Side-chain swaps in a minibinder against an Actinomycetes histone deacetylase

The binder covers a patch of an Actinomycetes histone deacetylase made up of two stretches of strand, nearby proline-bearing loops and a helical region that presents arginines. The patch offers exposed backbone for hydrogen bonds, along with nonpolar and charged side chains.

Target sequence: MTRSSRPAPPTTPDLLWYVSYGSNMCADRLRCYLAGGIPPGTTHRYPGCRDPRPPRAGVGCLLPGGVYFATESPVWGGGRAFYDPELPGPAAARAYLVTAEQFADLTAQEMYREPGADLDLRPVLSSGRQHLGPGRYETLLHVGERDGLPMLTFTAPWRAAEVDGVAPSAGYLRMLRSGLGEAHGWDVDRSGRHLATLPGVGRWTARSIAEL

Starting binder, 70 residues: MKLILLDSYKGGGKKTYEFYVKELKEYVYLFKNLKTGKFQLAFQSSDKIEYLNEEEYEKLLDIFKKKIEE

In silico complex, binder last:
Amino acid sequence: MTRSSRPAPPTTPDLLWYVSYGSNMCADRLRCYLAGGIPPGTTHRYPGCRDPRPPRAGVGCLLPGGVYFATESPVWGGGRAFYDPELPGPAAARAYLVTAEQFADLTAQEMYREPGADLDLRPVLSSGRQHLGPGRYETLLHVGERDGLPMLTFTAPWRAAEVDGVAPSAGYLRMLRSGLGEAHGWDVDRSGRHLATLPGVGRWTARSIAEL
Amino acid sequence: MKLILLDSYKGGGKKTYEFYVKELKEYVYLFKNLKTGKFQLAFQSSDKIEYLNEEEYEKLLDIFKKKIEE
Repeated sequence: MTRSSRPAPPTTPDLLWYVSYGSNMCADRLRCYLAGGIPPGTTHRYPGCRDPRPPRAGVGCLLPGGVYFATESPVWGGGRAFYDPELPGPAAARAYLVTAEQFADLTAQEMYREPGADLDLRPVLSSGRQHLGPGRYETLLHVGERDGLPMLTFTAPWRAAEVDGVAPSAGYLRMLRSGLGEAHGWDVDRSGRHLATLPGVGRWTARSIAEL
Repeated sequence: MKLILLDSYKGGGKKTYEFYVKELKEYVYLFKNLKTGKFQLAFQSSDKIEYLNEEEYEKLLDIFKKKIEE
């Protein structure tokens, strides 16, 4: 006698929090990933998401791990931000309420892939980490929950200790400083003090960052 | 000091507790490292916590730790 079929396991949730600890804390930059366009501070055109609508909500948040600067950015010309949950925190971030479809298209654009393919998030939701490839933003992390919805981000497949720090460019730091102001209400001095503590910041000081 | 626990959740090998503290008009995060058991306190808006000496920091941390044990 055969058993009746069980319901399929839950799939990717319809909504989730995309957590940005980098330049996408600036809403105008994120808008280009969603709707298409050339983000402030760069010349690169992003195709946008299948669903170009703005995020349903946005909120500043802190993460317990740390941000560091490493690898050369072809867009910014210096080190770029990565999150490592094993570094001392806090990391300052902004959580955006988006659809799982929007998140898949955002991650594709960050990975220099064509948007338009769905992403099975069950591995990251069950284990906390999911490797999509060997690239620098091709590892997904589950970093928390908010209002019963998962908080997800993407980062490098390596730990901070496995790479050398690379100082960020002035343009990248201006964008991060602006995003911290938008997300957390920090003035330029407060943002400069935070950013100057991050591993890989190199010669940048709290004062030199605040004065950019 | 009146601590209002707004939310708690796990992720990234940590348990996070989010508070609002009326007297400070501040949102406060308490992070517990699930591997080591160590706690870390952070303010969302100000960096005043970074200027506390060790005794002041530990006293403040203990207030929040006691709240989550209730």

The binder meets this surface with four strands and their adjoining loops. Every structure here, and every gain, loss or lack of change in binding, is computed rather than measured. Each mutant is made from and compared with the reference, the best design so far, which is initially the starting binder.

1. If the binder is edited by S45A, it is predicted to bind the target far less strongly. Loop residue S45 hydrogen-bonds through its backbone to target W186, whereas the mutant cannot be placed reliably on the target. Alanine has the same backbone, so that contact does not explain the loss; the serine hydroxyl may help shape the loop.

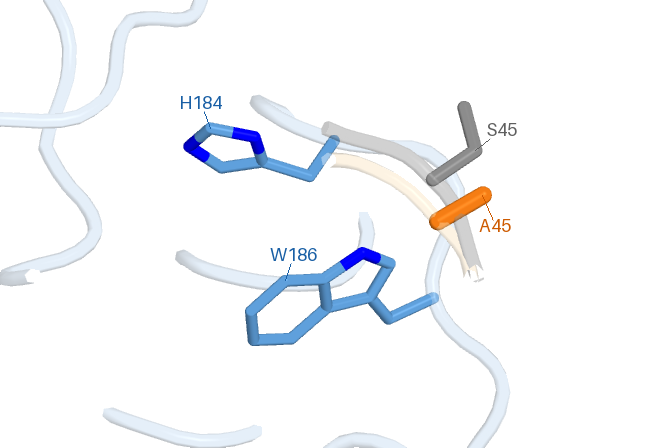
Binder swap S45A near target H184 and W186, with the old side chain gray, the new one orange and target residues blue. Dashes in these pictures mark polar contacts in a single prediction; some don't hold up in repeat predictions, and the text doesn't count them.

2. Provided L6I is present, the binder's hold is expected to loosen. L6, in the first strand, has no lasting contact with the target, yet the mutant's position on the target becomes uncertain. Branching closer to the backbone may disturb the binder's own packing, though the contacts give no explanation.

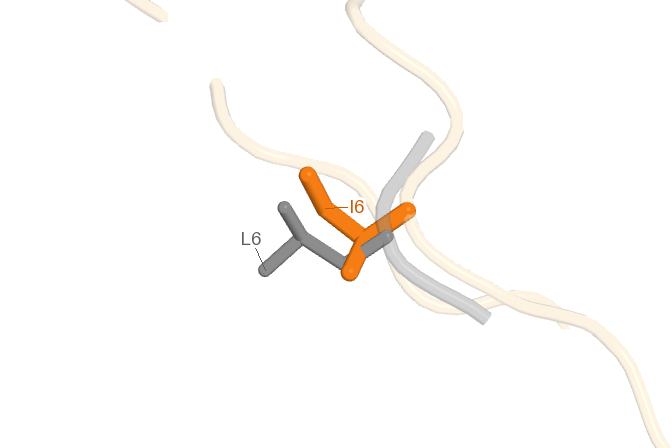
Binder swap L6I, with no target residue near enough to draw.

3. Change: G11M. Predicted effect on the binder's hold: looser. G11, in the first strand, only grazes target H142, V143 and G144. With methionine, no dependable bound arrangement emerges, which suggests that a long side chain is hard to accommodate so near the target strand.

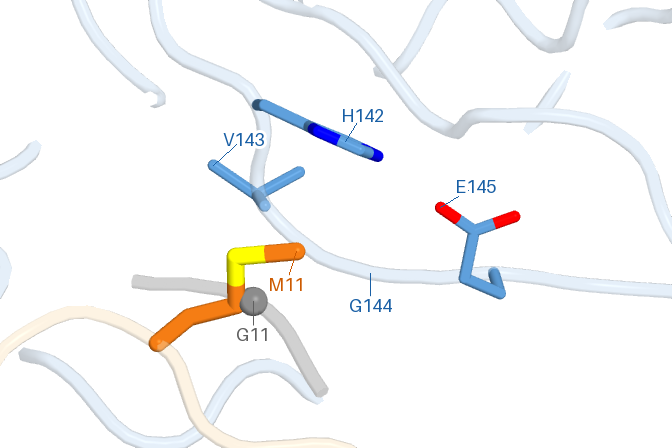
Binder swap G11M beside target H142, V143, G144 and E145.

4. If the binder carries K14W, it is predicted to bind far more strongly, and this mutant becomes the reference. At this second-strand position, both lysine and tryptophan rest against target P64 and hydrogen-bond to the backbone of target P85. The flat indole probably covers the proline ring better while still supplying a donor. Binder Q40 also shifts its hydrogen bond from the backbone of target G89 to that of P64.

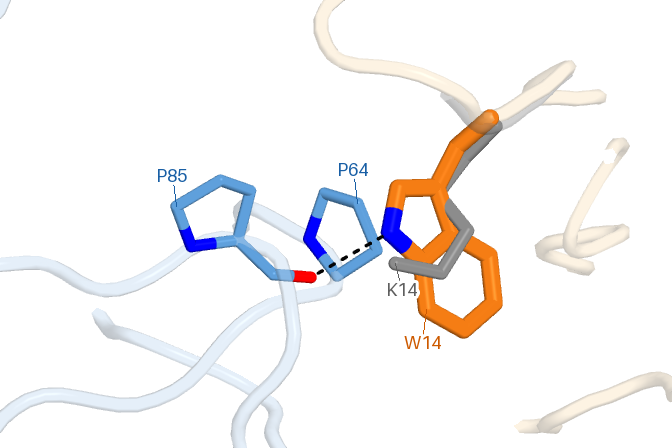
Binder swap K14W with target P64 and P85.

5. Provided D47E is present, the modelled hold loosens. In its loop, D47 lies against target R190 and forms a salt bridge with R193. Glutamate keeps these contacts and adds a bridge to R190, but binder Q44 and S45 lose their backbone hydrogen bonds to target W186. The longer side chain may gain its extra pairing at the cost of displacing the loop.

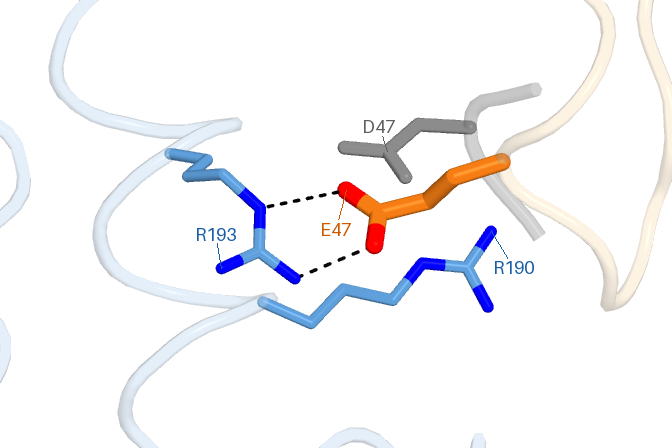
Binder swap D47E with target R190 and R193.

6. Change: Y29F. Expected effect on the hold: much looser. Y29, in the third strand, sits against target C61 and L62 and hydrogen-bonds to the L62 backbone. Phenylalanine retains only the nonpolar contact with L62. Since the two differ by just a hydroxyl, that group probably anchors the ring to the target strand.

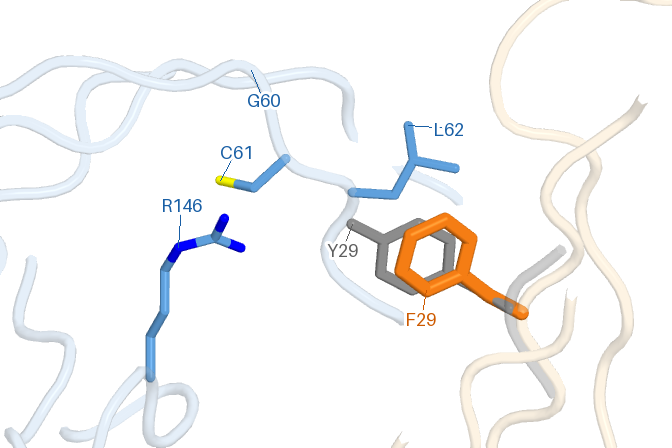
Binder swap Y29F with target G60, C61, L62 and R146.

7. If G11L is introduced, the binder is predicted to bind far less strongly. Leucine presses against target H142, V143 and G144, which glycine only skims, and new contacts appear elsewhere, including a salt bridge from binder E50 to target R190. However, binder G12, Y29 and S45 lose their hydrogen bonds to target H142, L62 and W186, respectively. The added bulk seems to shift the binder out of register.

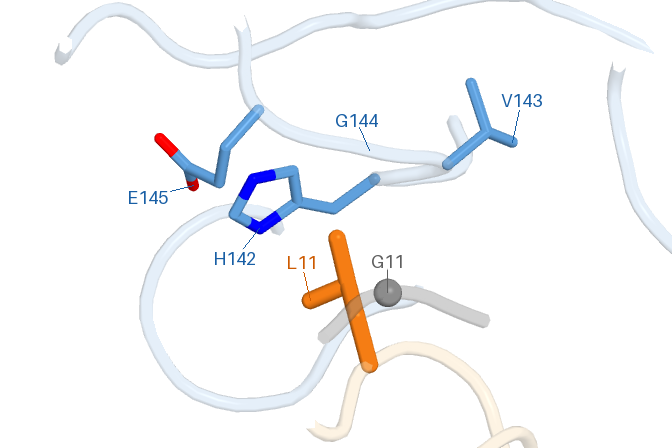
Binder swap G11L beside target H142, V143, G144 and E145.

8. With E18G present, the hold is expected to loosen greatly. In the current reference, second-strand E18 only brushes target R146, and glycine makes no persistent contact. Binder Q44 and S45 lose their bonds to target W186, while binder Q40 and E50 gain contacts with target G89 and R193. So light a contact hardly explains the drop; lost charge attraction and a more flexible strand may both contribute.

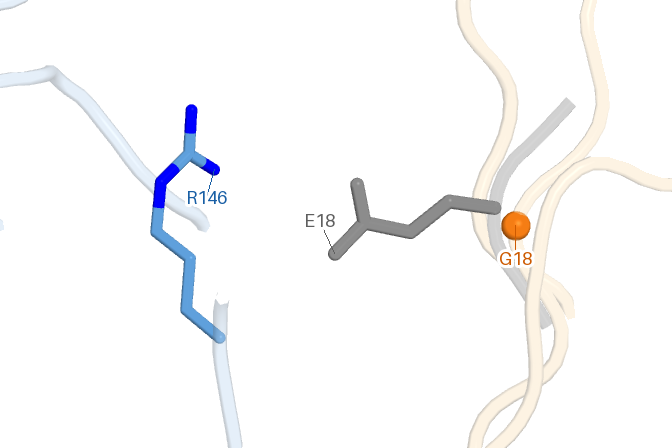
Binder swap E18G with target R146.

9. Change: D7Y. Predicted effect on the hold: tighter. D7, in the first strand, has no stable partner on the target, whereas tyrosine lies along target R146 and hydrogen-bonds to it. An aromatic ring suits arginine's flat guanidinium group, and this pairing plausibly outweighs the lost bond between binder Q40 and the backbone of target P64. The reference now carries both K14W and D7Y.

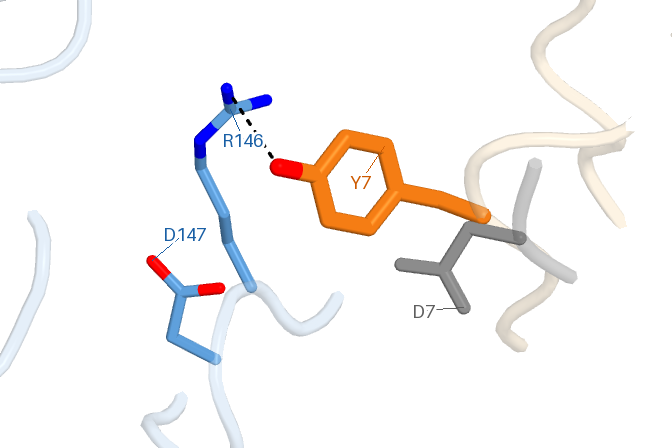
Binder swap D7Y with target R146 and D147.

10. If the binder is edited by A42V, its computed binding is far weaker. A42, in the fourth strand, touches target P90, and valine reaches L62 as well. Binder Q40 gains a bond to target G89, but binder Y29 and S45 lose theirs to target L62 and W186. The space appears too small for valine's extra methyl groups.

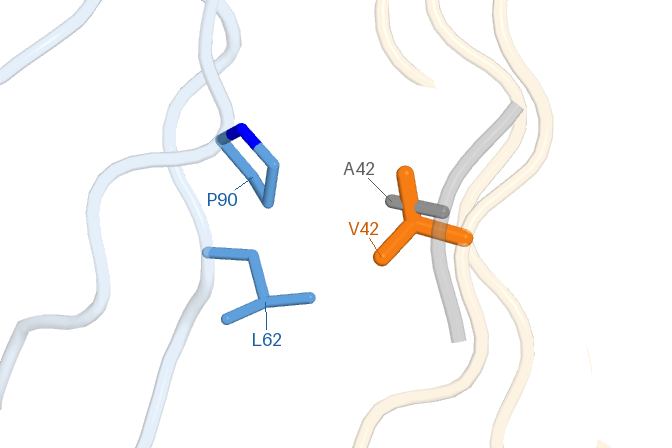
Binder swap A42V with target L62 and P90.

11. Provided W14I is present, the predicted hold loosens sharply. Tryptophan covers target P64 and bonds to the P85 backbone, while the isoleucine mutant finds no convincing placement. Unlike lysine and tryptophan, isoleucine is short and has no side-chain donor, so nonpolar character alone seems insufficient here.

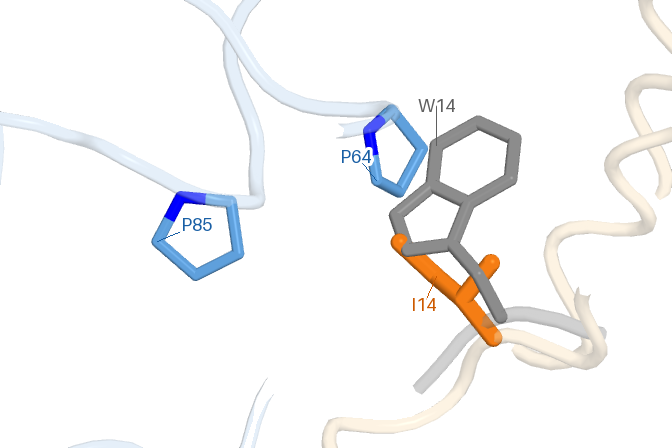
Binder swap W14I with target P64 and P85.

12. Change: F31W. Modelled effect on the hold: looser. F31, in the third strand, nestles against target L62, L63 and P64. Tryptophan also reaches P90, and binder Q40 regains its bond to target P64, but target R146 loses its packing with binder Y7 and its salt bridge with binder E18. The larger ring may tilt the sheet away from that arginine.

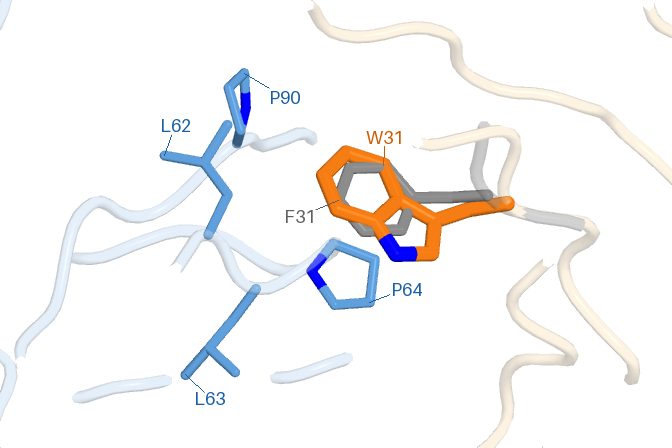
Binder swap F31W with target L62, L63, P64 and P90.

13. If the binder carries Q44G, it is expected to bind far less strongly. Loop residue Q44 hydrogen-bonds to the backbone of target G60, leans on H184 and bonds through its own backbone to W186. Glycine keeps only the last of these, and binder S45 loses a backbone bond to target R190. The glutamine side chain probably ties this loop to both the target's strand and its helix.

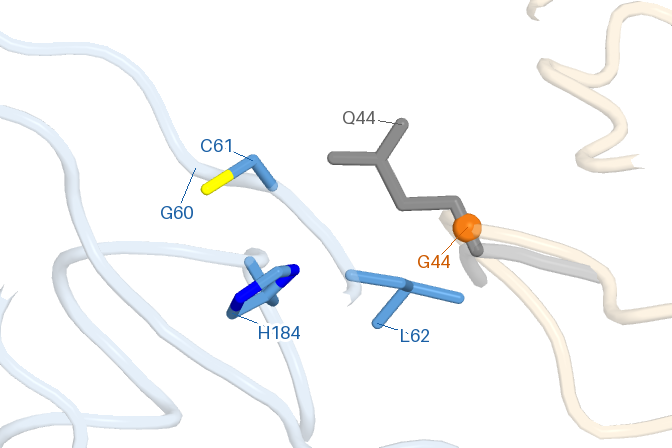
Binder swap Q44G with target G60, C61, L62 and H184.

14. With G11V present, the hold is predicted to loosen. Valine makes fuller contact than glycine with target H142, V143 and G144, but the backbone pairing of binder G12 with H142 disappears, as it does with leucine. Binder W14 also loses its bond to target P85, and binder K35 its salt bridge to target E86. Even a modest side chain seems to prevent close approach.

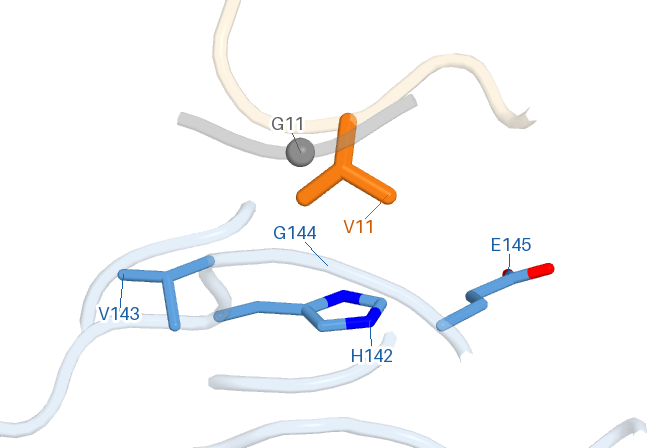
Binder swap G11V beside target H142, V143, G144 and E145.

15. Change: E18D. Computed effect on the hold: much looser. In this reference E18 forms a salt bridge with target R146, which aspartate does not maintain. Binder Y7 stops lying against R146, and binder Q44 loses its contacts with target H184 and W186; new contacts elsewhere do not compensate. Because the charge is unchanged, reach is the likely issue.

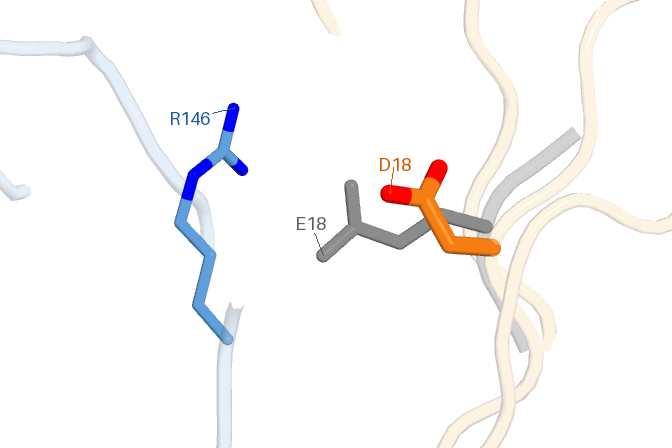
Binder swap E18D with target R146.

16. If the binder is edited by K35R, it is predicted to bind about as strongly, and the reference keeps lysine. Loop residue K35 forms a salt bridge with target E86, whereas arginine makes only glancing contact. Either this bridge contributes little, or a nearby positive charge may be enough.

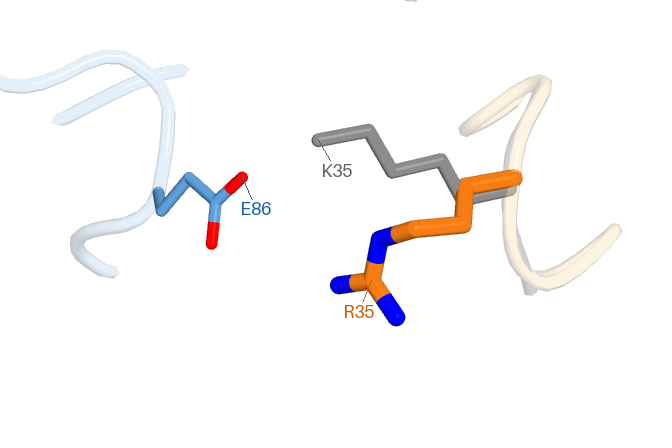
Binder swap K35R with target E86.

17. Provided Y29L is present, the expected hold loosens greatly. Leucine still touches target L62 but, like phenylalanine, loses the bond to its backbone and the contact with C61. Binder F31 also parts from L62, and target R146 loses its Y7 packing and E18 salt bridge, although binder Q40 gains contacts. This again points to tyrosine's hydroxyl as an anchor.

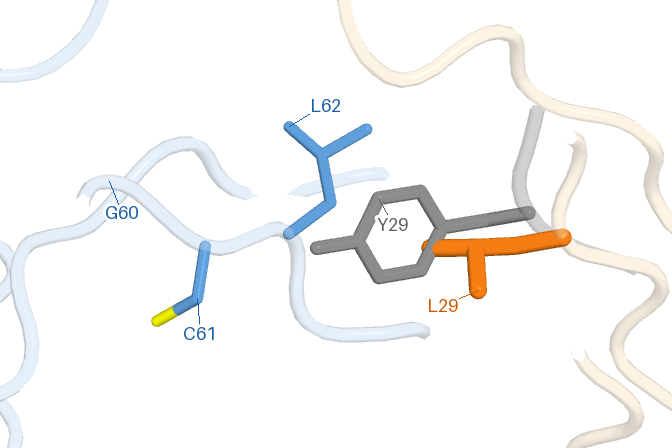
Binder swap Y29L with target G60, C61 and L62.

The best design overall is mutant 9, which combines K14W and D7Y. It is predicted to bind far more strongly than the starting binder, and its interface is modelled with confidence.

Final binder: MKLILLYSYKGGGWKTYEFYVKELKEYVYLFKNLKTGKFQLAFQSSDKIEYLNEEEYEKLLDIFKKKIEE

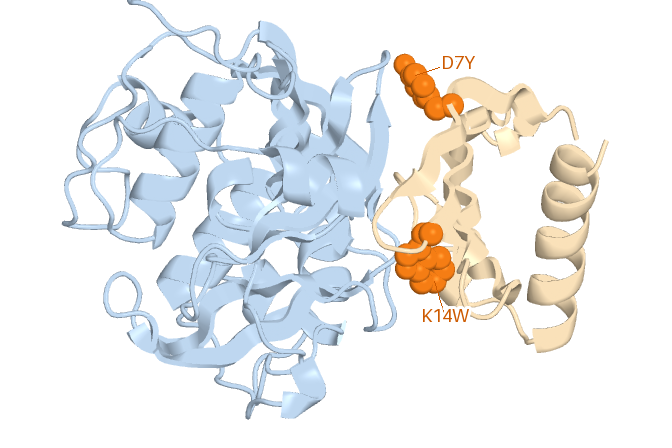
The whole final complex, with the target pale blue, the binder pale orange and the changed side chains, Y7 and W14, as orange spheres.

The predictions favor aromatic side chains that both pack and hydrogen-bond: tryptophan at binder position 14 for target P64 and P85, tyrosine at 29 for target C61 and L62, and tyrosine at 7 for target R146. They also favor acids of the appropriate length, with glutamate at 18 reaching target R146 and aspartate at 47 facing target R190 and R193. Glutamine at 44 and serine at 45 are preferred in the loop beside target W186, while position 35 accepts lysine or arginine.

Added bulk is disfavored where the fit is already close, so glycine is preferred at binder position 11, phenylalanine at 31 and alanine at 42. Leucine fares better than isoleucine at 6, despite lacking a lasting target contact. Above all, the predictions argue against gaining a local contact at the expense of backbone hydrogen bonds or the interactions around target R146.